Scientist: The target is a PilT protein domain protein from Halobacteria.

Target sequence: MSRPLPLFVDTGGLYAAFDEDDVNHDTANAVFDGMEEGEYGPVFTSRYVLSEFATLMLYQIGHTAAIEALSTVRQSKTFNILPVGKQTFNAACDEFERFDDQQISFVDQTSAVLAREHEIEHLFAFDSDFRTMGFERVPVDREA

Starting minibinder sequence: LTPYDREQNQLIADYMARMRPLARRLERAGGGERERVLRASRRELDKVQRKLVAARERDKRERARRRRRGQ

Predicted complex (target, then binder):
């Protein structure tokens, strides 16, 4: 069943796709294939997610891999990279203060705010924090 | 927000507005109507994705031009 609803891609989803040793690697590749096949609507991520992603790739795998991975996402016709503007940043600060018992990262808060601003309900992520913030995780929540 | 950011936001908003009535039709649709709605939805996806790519490429060229001029 194919519904082209927009998808926001989190750091965890990106990382799993680029680290072949990640336990979620095969799952993430299937999501990437679905993106290319139009199973989802427009696919988004953010500059803050890319910053976090590049850093994680660098320390977990290496600089050459991080350059290649970042270039792949930045040059992809599939990924639409959203800015984190002043309004989004301030809203994320407010949410960061509000979720003081969940240890939800600041980048994840910016992702949640951006997704809400664009009426995006589906996130490609494995972290349960996104479900706590009211999103459906792809593919995890669909498979469950 | 830059003019590119505003264009990106508007393209997303336009797509969502087009998809709402299609999503409502899909909830009630069966058989051939379901397939027609899904095809219409994919056409809308292709359209917005082409526009998003084009906007990004225009912005990329404009930023490169500014760097060469030192402004």
């Amino acid at each position: 069943m194919s519904r082209p609803l927009p998808l926001f891609v989190d750091t965890g989803g990106l990382y799993a796709a680029f680290d072949e040793d990640d336990v979620n690697h095969d799952t993430a590749n299937a999501v990437f294939d679905g993106m290319e096949e139009g199973e989802y609507g427009p696919v988004f991520t953010s500059r803050y997610v890319l910053s976090e992603f590049a850093t994680l790739m660098l320390y977990q795998i290496g600089h050459t891999a991080a350059i290649e991975a970042l270039s792949t996402v930045r040059q992809s016709k599939t990924f639409n990279i959203l800015p984190v503007g002043k309004q989004t940043f301030n809203a994320a600060c407010d949410e960061f203060e509000r979720f003081d018992d969940q240890q939800i990262s600041f980048v994840d808060q910016t992702s949640a705010v951006l997704a809400r601003e664009h009426e995006i309900e589906h996130l490609f992520a494995f972290d349960s924090d996104f479900r706590t913030m009211g999103f459906e995780r792809v593919p995890v929540d669909r498979e469950a | 927000l830059t003019p590119y950011d505003r264009e990106q936001n508007q393209l997303i908003a336009d797509y969502m507005a087009r998809m709402r009535p299609l999503a409502r039709r899909l909830e009630r649709a069966g058989g051939g109507e379901r397939e027609r709605v899904l095809r219409a939805s994919r056409r809308e996806l292709d359209k917005v994705q082409r526009k998003l790519v084009a906007a990004r490429e225009r912005d990329k060229r404009e930023r490169a031009r500014r760097r060469r001029r030192g402004q």

Colleague: All structures and changes in binding here are predictions, not measurements.

Scientist: What does Q8N/Y15D, in the binder's first helix, do?

Colleague: Predicted binding is far weaker than for the starting design. Binder Q8 originally hydrogen-bonds to the backbone of target I81 and touches L82, while binder Y15 bonds to the backbone of target P4 and lies against P6 and P42. The variant cannot be placed reliably. A shorter amide may fail to reach, and aspartate probably suits prolines less than an aromatic ring does, but the effects cannot be separated.

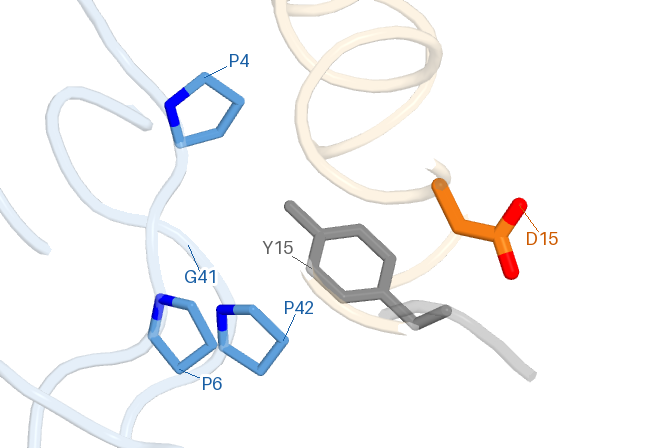
Y15D, laid onto the earlier design's pose, has the old side chain in gray, the new in orange, and target P4, P6, G41 and P42 in blue. Only one of the repeated predictions is pictured each time, with dashes for its possible hydrogen bonds; only those that persist from model to model count as bonds in the text.

Scientist: What about I12H, on the same helix?

Colleague: It ranks worse than the start. Isoleucine rests against target F44 and H118. Histidine keeps both, reaches target P6 and I120, and hydrogen-bonds to the H118 backbone, while binder L45 loses target G38. Burying a polar ring in this largely hydrophobic spot may cost more than the added contacts repay.

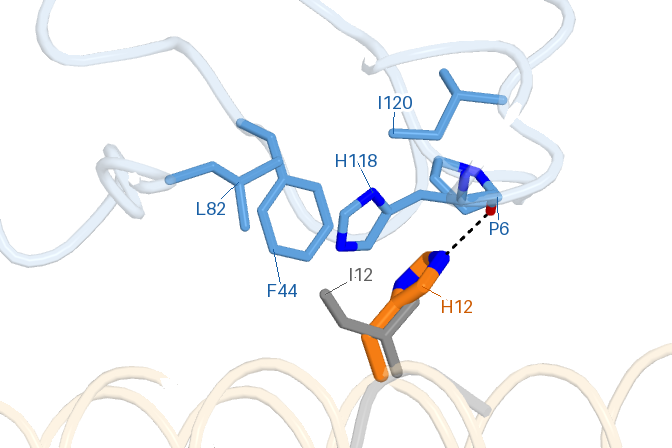
I12H is shown with target P6, F44, L82, H118 and I120.

Scientist: How does R34P/R42E, in the second helix, fare?

Colleague: It is predicted to bind much more weakly than the start. Binder R34 and R42 only graze target M1 and G38, respectively, so their contacts hardly explain the drop, and the variant has no trustworthy pose. Proline could disrupt the helix, and glutamate could be unwelcome on this acidic target, but neither is tested alone.

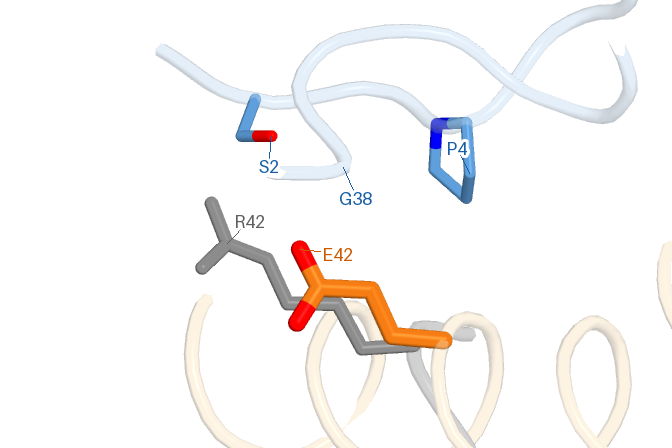
R42E is laid onto the earlier design's pose beside target S2, P4 and G38.

Scientist: And L52W, further along that helix?

Colleague: That mutation is expected to reduce affinity. Leucine sits against target F44 and N80, and tryptophan adds P42. However, binder Y15 loses target P6, and binder Q49 loses its hydrogen bonds to target N80 and the K77 backbone. The bulky ring may fit only by displacing its neighbours.

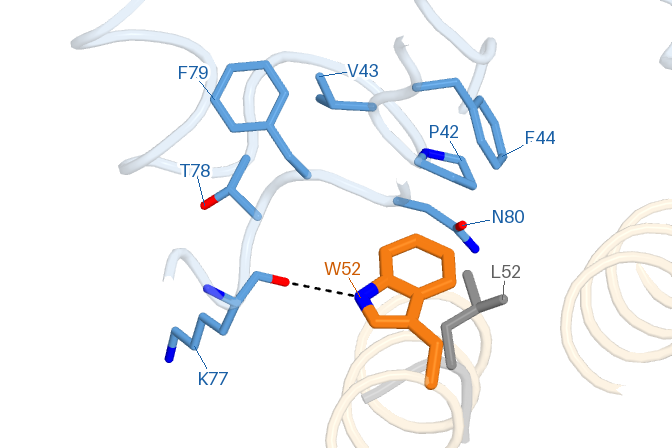
L52W appears with target residues including P42, F44, K77 and N80.

Scientist: What happens with N9L in the first helix?

Colleague: It ranks worse, so the start remains the running best. Either side chain touches target H118, but with leucine, binder I12 loses that histidine and binder Q49 again loses its hydrogen bonds. Swapping the amide for a hydrophobic group may shift how the helices sit.

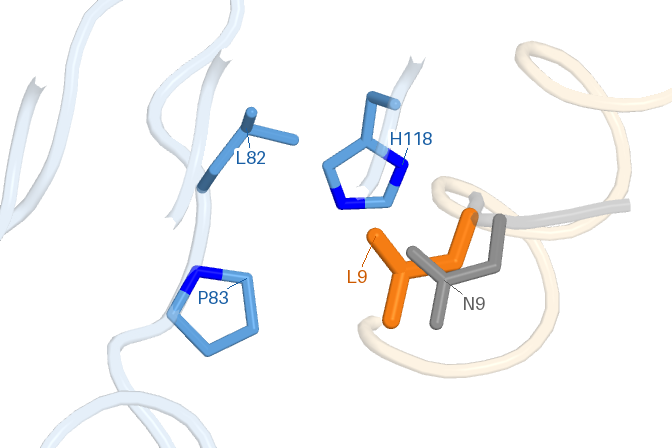
N9L is drawn beside target L82, P83 and H118.

Scientist: How about R24A, later in that helix?

Colleague: It is predicted to bind more tightly and becomes the running best. Neither arginine nor alanine has a lasting contact with the target, so the interface does not explain the gain. Alanine favors helices, and removing a charge may ease repulsion within this arginine-rich binder.

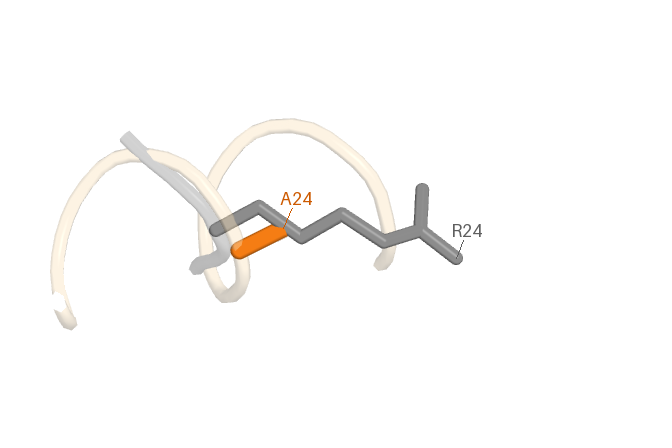
R24A is shown with no target residue close enough to draw.

Scientist: With R24A carried forward, what does A23D/D59E do?

Colleague: Predicted binding is stronger, and both mutations join the running best. In the first helix, A23 has no steady partner, whereas D23 lies against target R3 and forms a salt bridge with it. Binder M19 and L38 also pick up R3, although binder Y15 loses its contacts with target P4 and P6, and binder M16 loses target E119. Position 59, in the second helix, makes no steady contact either way. The new charge pair is a plausible cause, but A23D is not isolated.

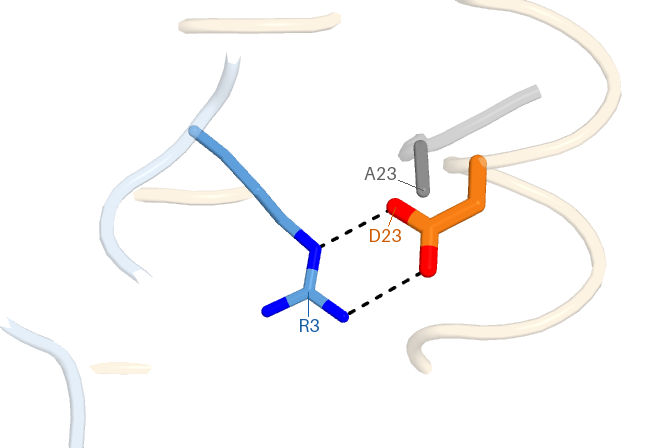
A23D is shown next to target R3.

Scientist: What comes of adding L45S in the second helix?

Colleague: It is expected to enhance affinity, so the running best now carries A23D/R24A/L45S/D59E. Leucine presses on target G41 and P42, while serine only brushes those loop residues and Y40. Elsewhere, binder M16 regains target E119, binder V48 meets target P42, and binder Q49 hydrogen-bonds to the target's K77 backbone. A smaller side chain may let the surrounding interface settle.

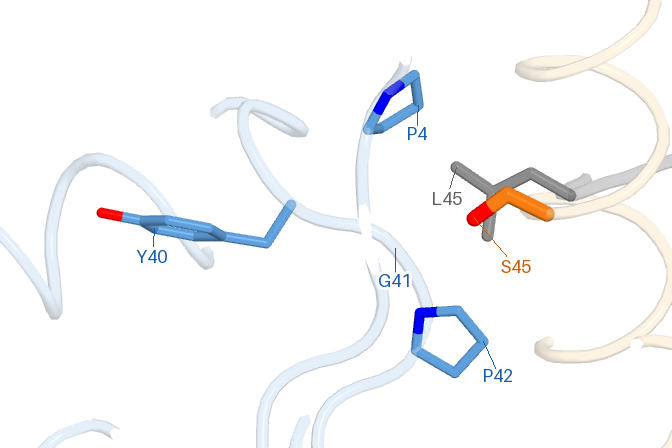
L45S appears with target P4, Y40, G41 and P42.

Scientist: And R42V/V48Y, on either side of that serine?

Colleague: This variant ranks worse than the running best. Binder R42 hydrogen-bonds to the backbone of target G38; valine cannot, and touches target P4 instead. Binder V48 rests on target P42, whereas tyrosine finds no steady contact, though binder Y15 regains target P6. The lost bond, a poorly fitting ring, or both could be responsible.

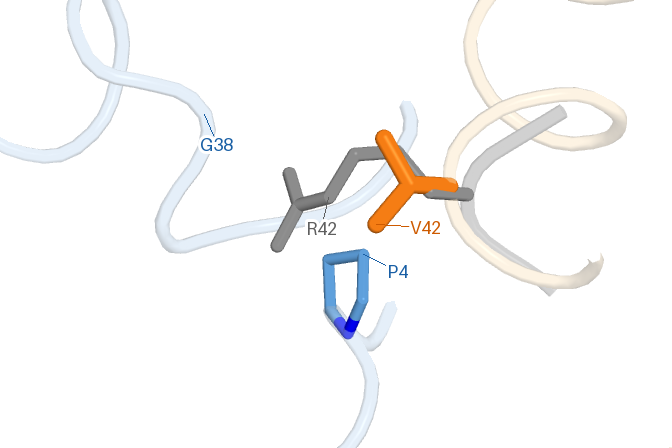
R42V is drawn with target P4 and G38.

Scientist: What does I12K/R42E, with a mutation in each helix, give?

Colleague: Much weaker predicted binding. It replaces the isoleucine lying against target F44 and H118 and the arginine bonded to target G38, and the new arrangement is too uncertain to describe. Lysine would plausibly bury a charge in a hydrophobic patch. R42E also appears in an earlier large drop, which makes it suspect, but it has a companion each time.

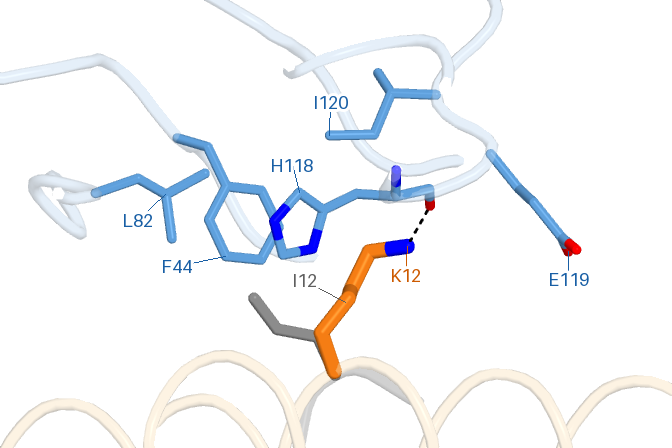
I12K is shown with target F44, L82, H118, E119 and I120.

Scientist: How does L38Y/S45F, in the second helix, compare?

Colleague: It is predicted to bind more weakly than the running best. Binder L38 lies along target M1, S2 and R3, and tyrosine extends that to P4. Phenylalanine restores packing on target G41 and P42, but binder V48 loses P42 and binder L52 loses target F44. This fits the idea that bulk at 45 holds its neighbours away, although L38Y may contribute.

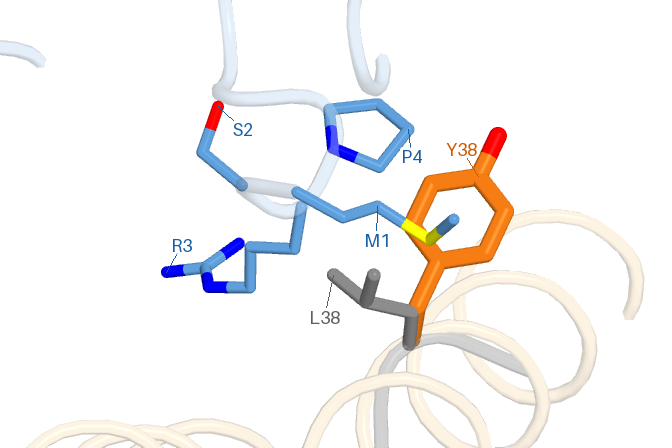
L38Y appears beside target M1, S2, R3 and P4.

Scientist: What about D5E, early in the first helix?

Colleague: Predicted binding is essentially unchanged, and the mutation is not kept. Both acids form a salt bridge with target R47 and touch P83, so the site seems to accept either length.

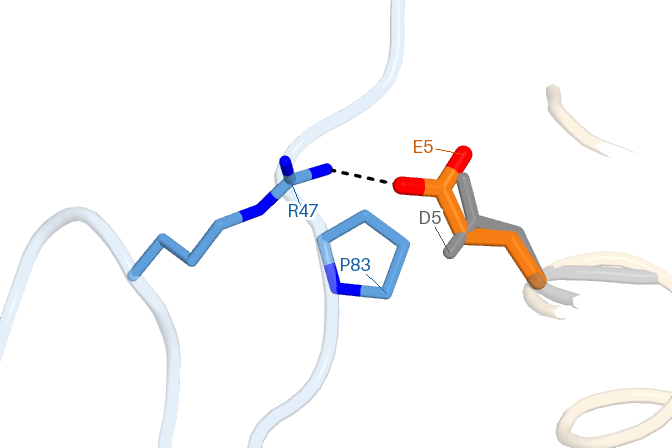
D5E is shown with target R47 and P83.

Scientist: And M19Q, in the same helix?

Colleague: It ranks about level with the running best, which stays as it is. Glutamine lies against target R3 just as methionine does, and binder R42 gains a contact with target P4. A flexible side chain of similar length appears to be enough here, even a polar one.

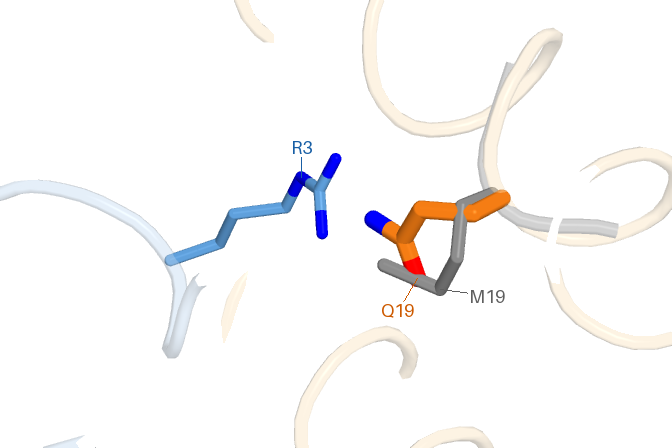
M19Q is drawn beside target R3.

Scientist: What is the effect of M16R/R56V, across both helices?

Colleague: Expected affinity is about the same, so neither is carried forward. Position 16 trades packing on target P6 and E119 for a salt bridge with E119. Binder R56 hydrogen-bonds to the backbones of target S76 and F79, while valine has no steady partner. Binder L26, S41 and R42 gain contacts, and binder N9 and M19 lose them. Gains and losses may cancel, or both mutations may matter little.

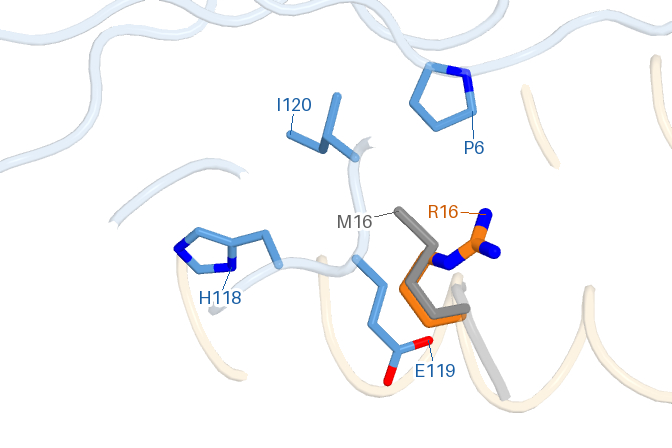
M16R appears with target P6, H118, E119 and I120.

Scientist: How does D5E/A17R, in the first helix, do?

Colleague: It ranks much the same, leaving the running best in place. Binder E5 again preserves the contacts with target R47 and P83, and position 17 has no lasting target contact as alanine or arginine. Since D5E alone is neutral, A17R appears tolerated too.

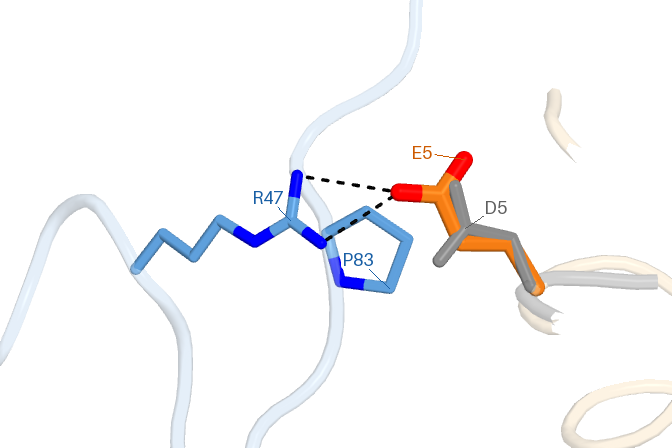
D5E in this variant is drawn with target R47 and P83.

Scientist: And M16A/R56E?

Colleague: Predicted binding hardly changes, and the pair is not adopted. Binder A16 gives up target P6 and only skims E119, while binder E56 loses the backbone bonds and just grazes target R74. Binder Y15 gains target P6, binder R42 gains target P4, and binder N9 loses target H118. With no new salt bridge to compensate, this suggests that M16 and R56 matter less than their contacts imply.

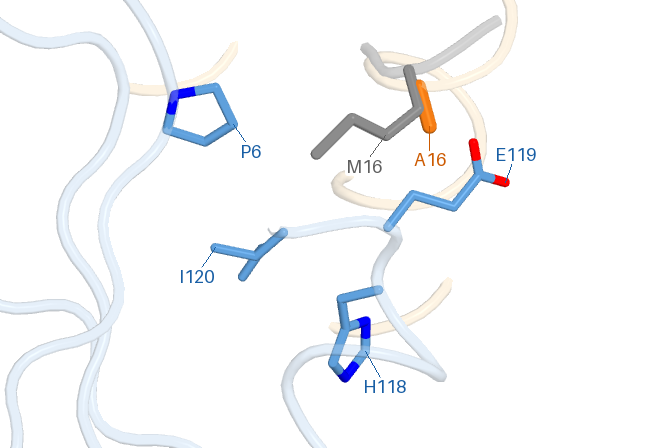
M16A is shown with target P6, H118, E119 and I120.

Scientist: Which design is best overall?

Colleague: The one carrying A23D/R24A/L45S/D59E, which ranks far better than the start and has a confidently predicted interface.

Final sequence: LTPYDREQNQLIADYMARMRPLDARLERAGGGERERVLRASRRESDKVQRKLVAAREREKRERARRRRRGQ

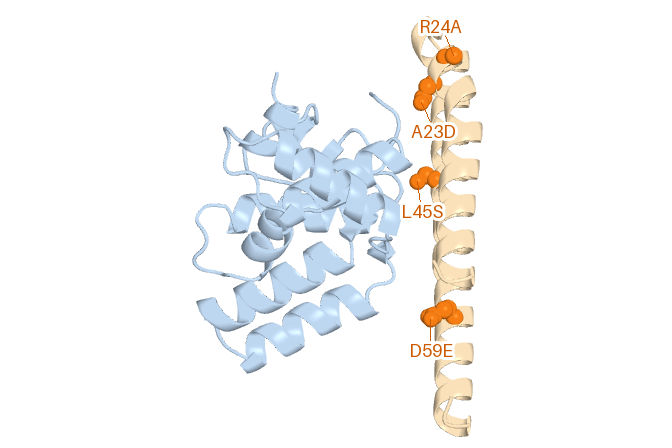
The whole final complex shows the target in pale blue and the binder in pale orange, with side chains that differ from the start as orange spheres.

Scientist: What does this target want from a binder?

Colleague: The predictions favor a hydrophobic centre of moderate size: binder I12 against target F44 and H118, binder L52 against target F44 and N80, and binder Y15 and V48 on target P42. Amides surround it, with binder Q8 bonding to the target's I81 backbone, binder Q49 to target K77 and N80, and binder N9 preferred over leucine beside target H118.

At the edges, the favored design pairs an acid at binder position 5 with target R47, binder D23 with target R3, and binder R20 with target E119, while binder R42 bonds to the target's G38 backbone. Small residues are favored at binder positions 24 and 45, and positions 16, 17, 19 and 56 appear tolerant. Binder R20 and Q49 are never varied, and the evidence for Q8, Y15, D23, R42 and V48 comes from paired mutations.

The predictions argue against polar or charged residues at binder position 12 and tryptophan at 52. Less certainly, they disfavor rings at 45 and 48, acids at 15 and 42, and proline within the second helix. A side chain that adds contacts of its own is often disfavored when its neighbours lose theirs.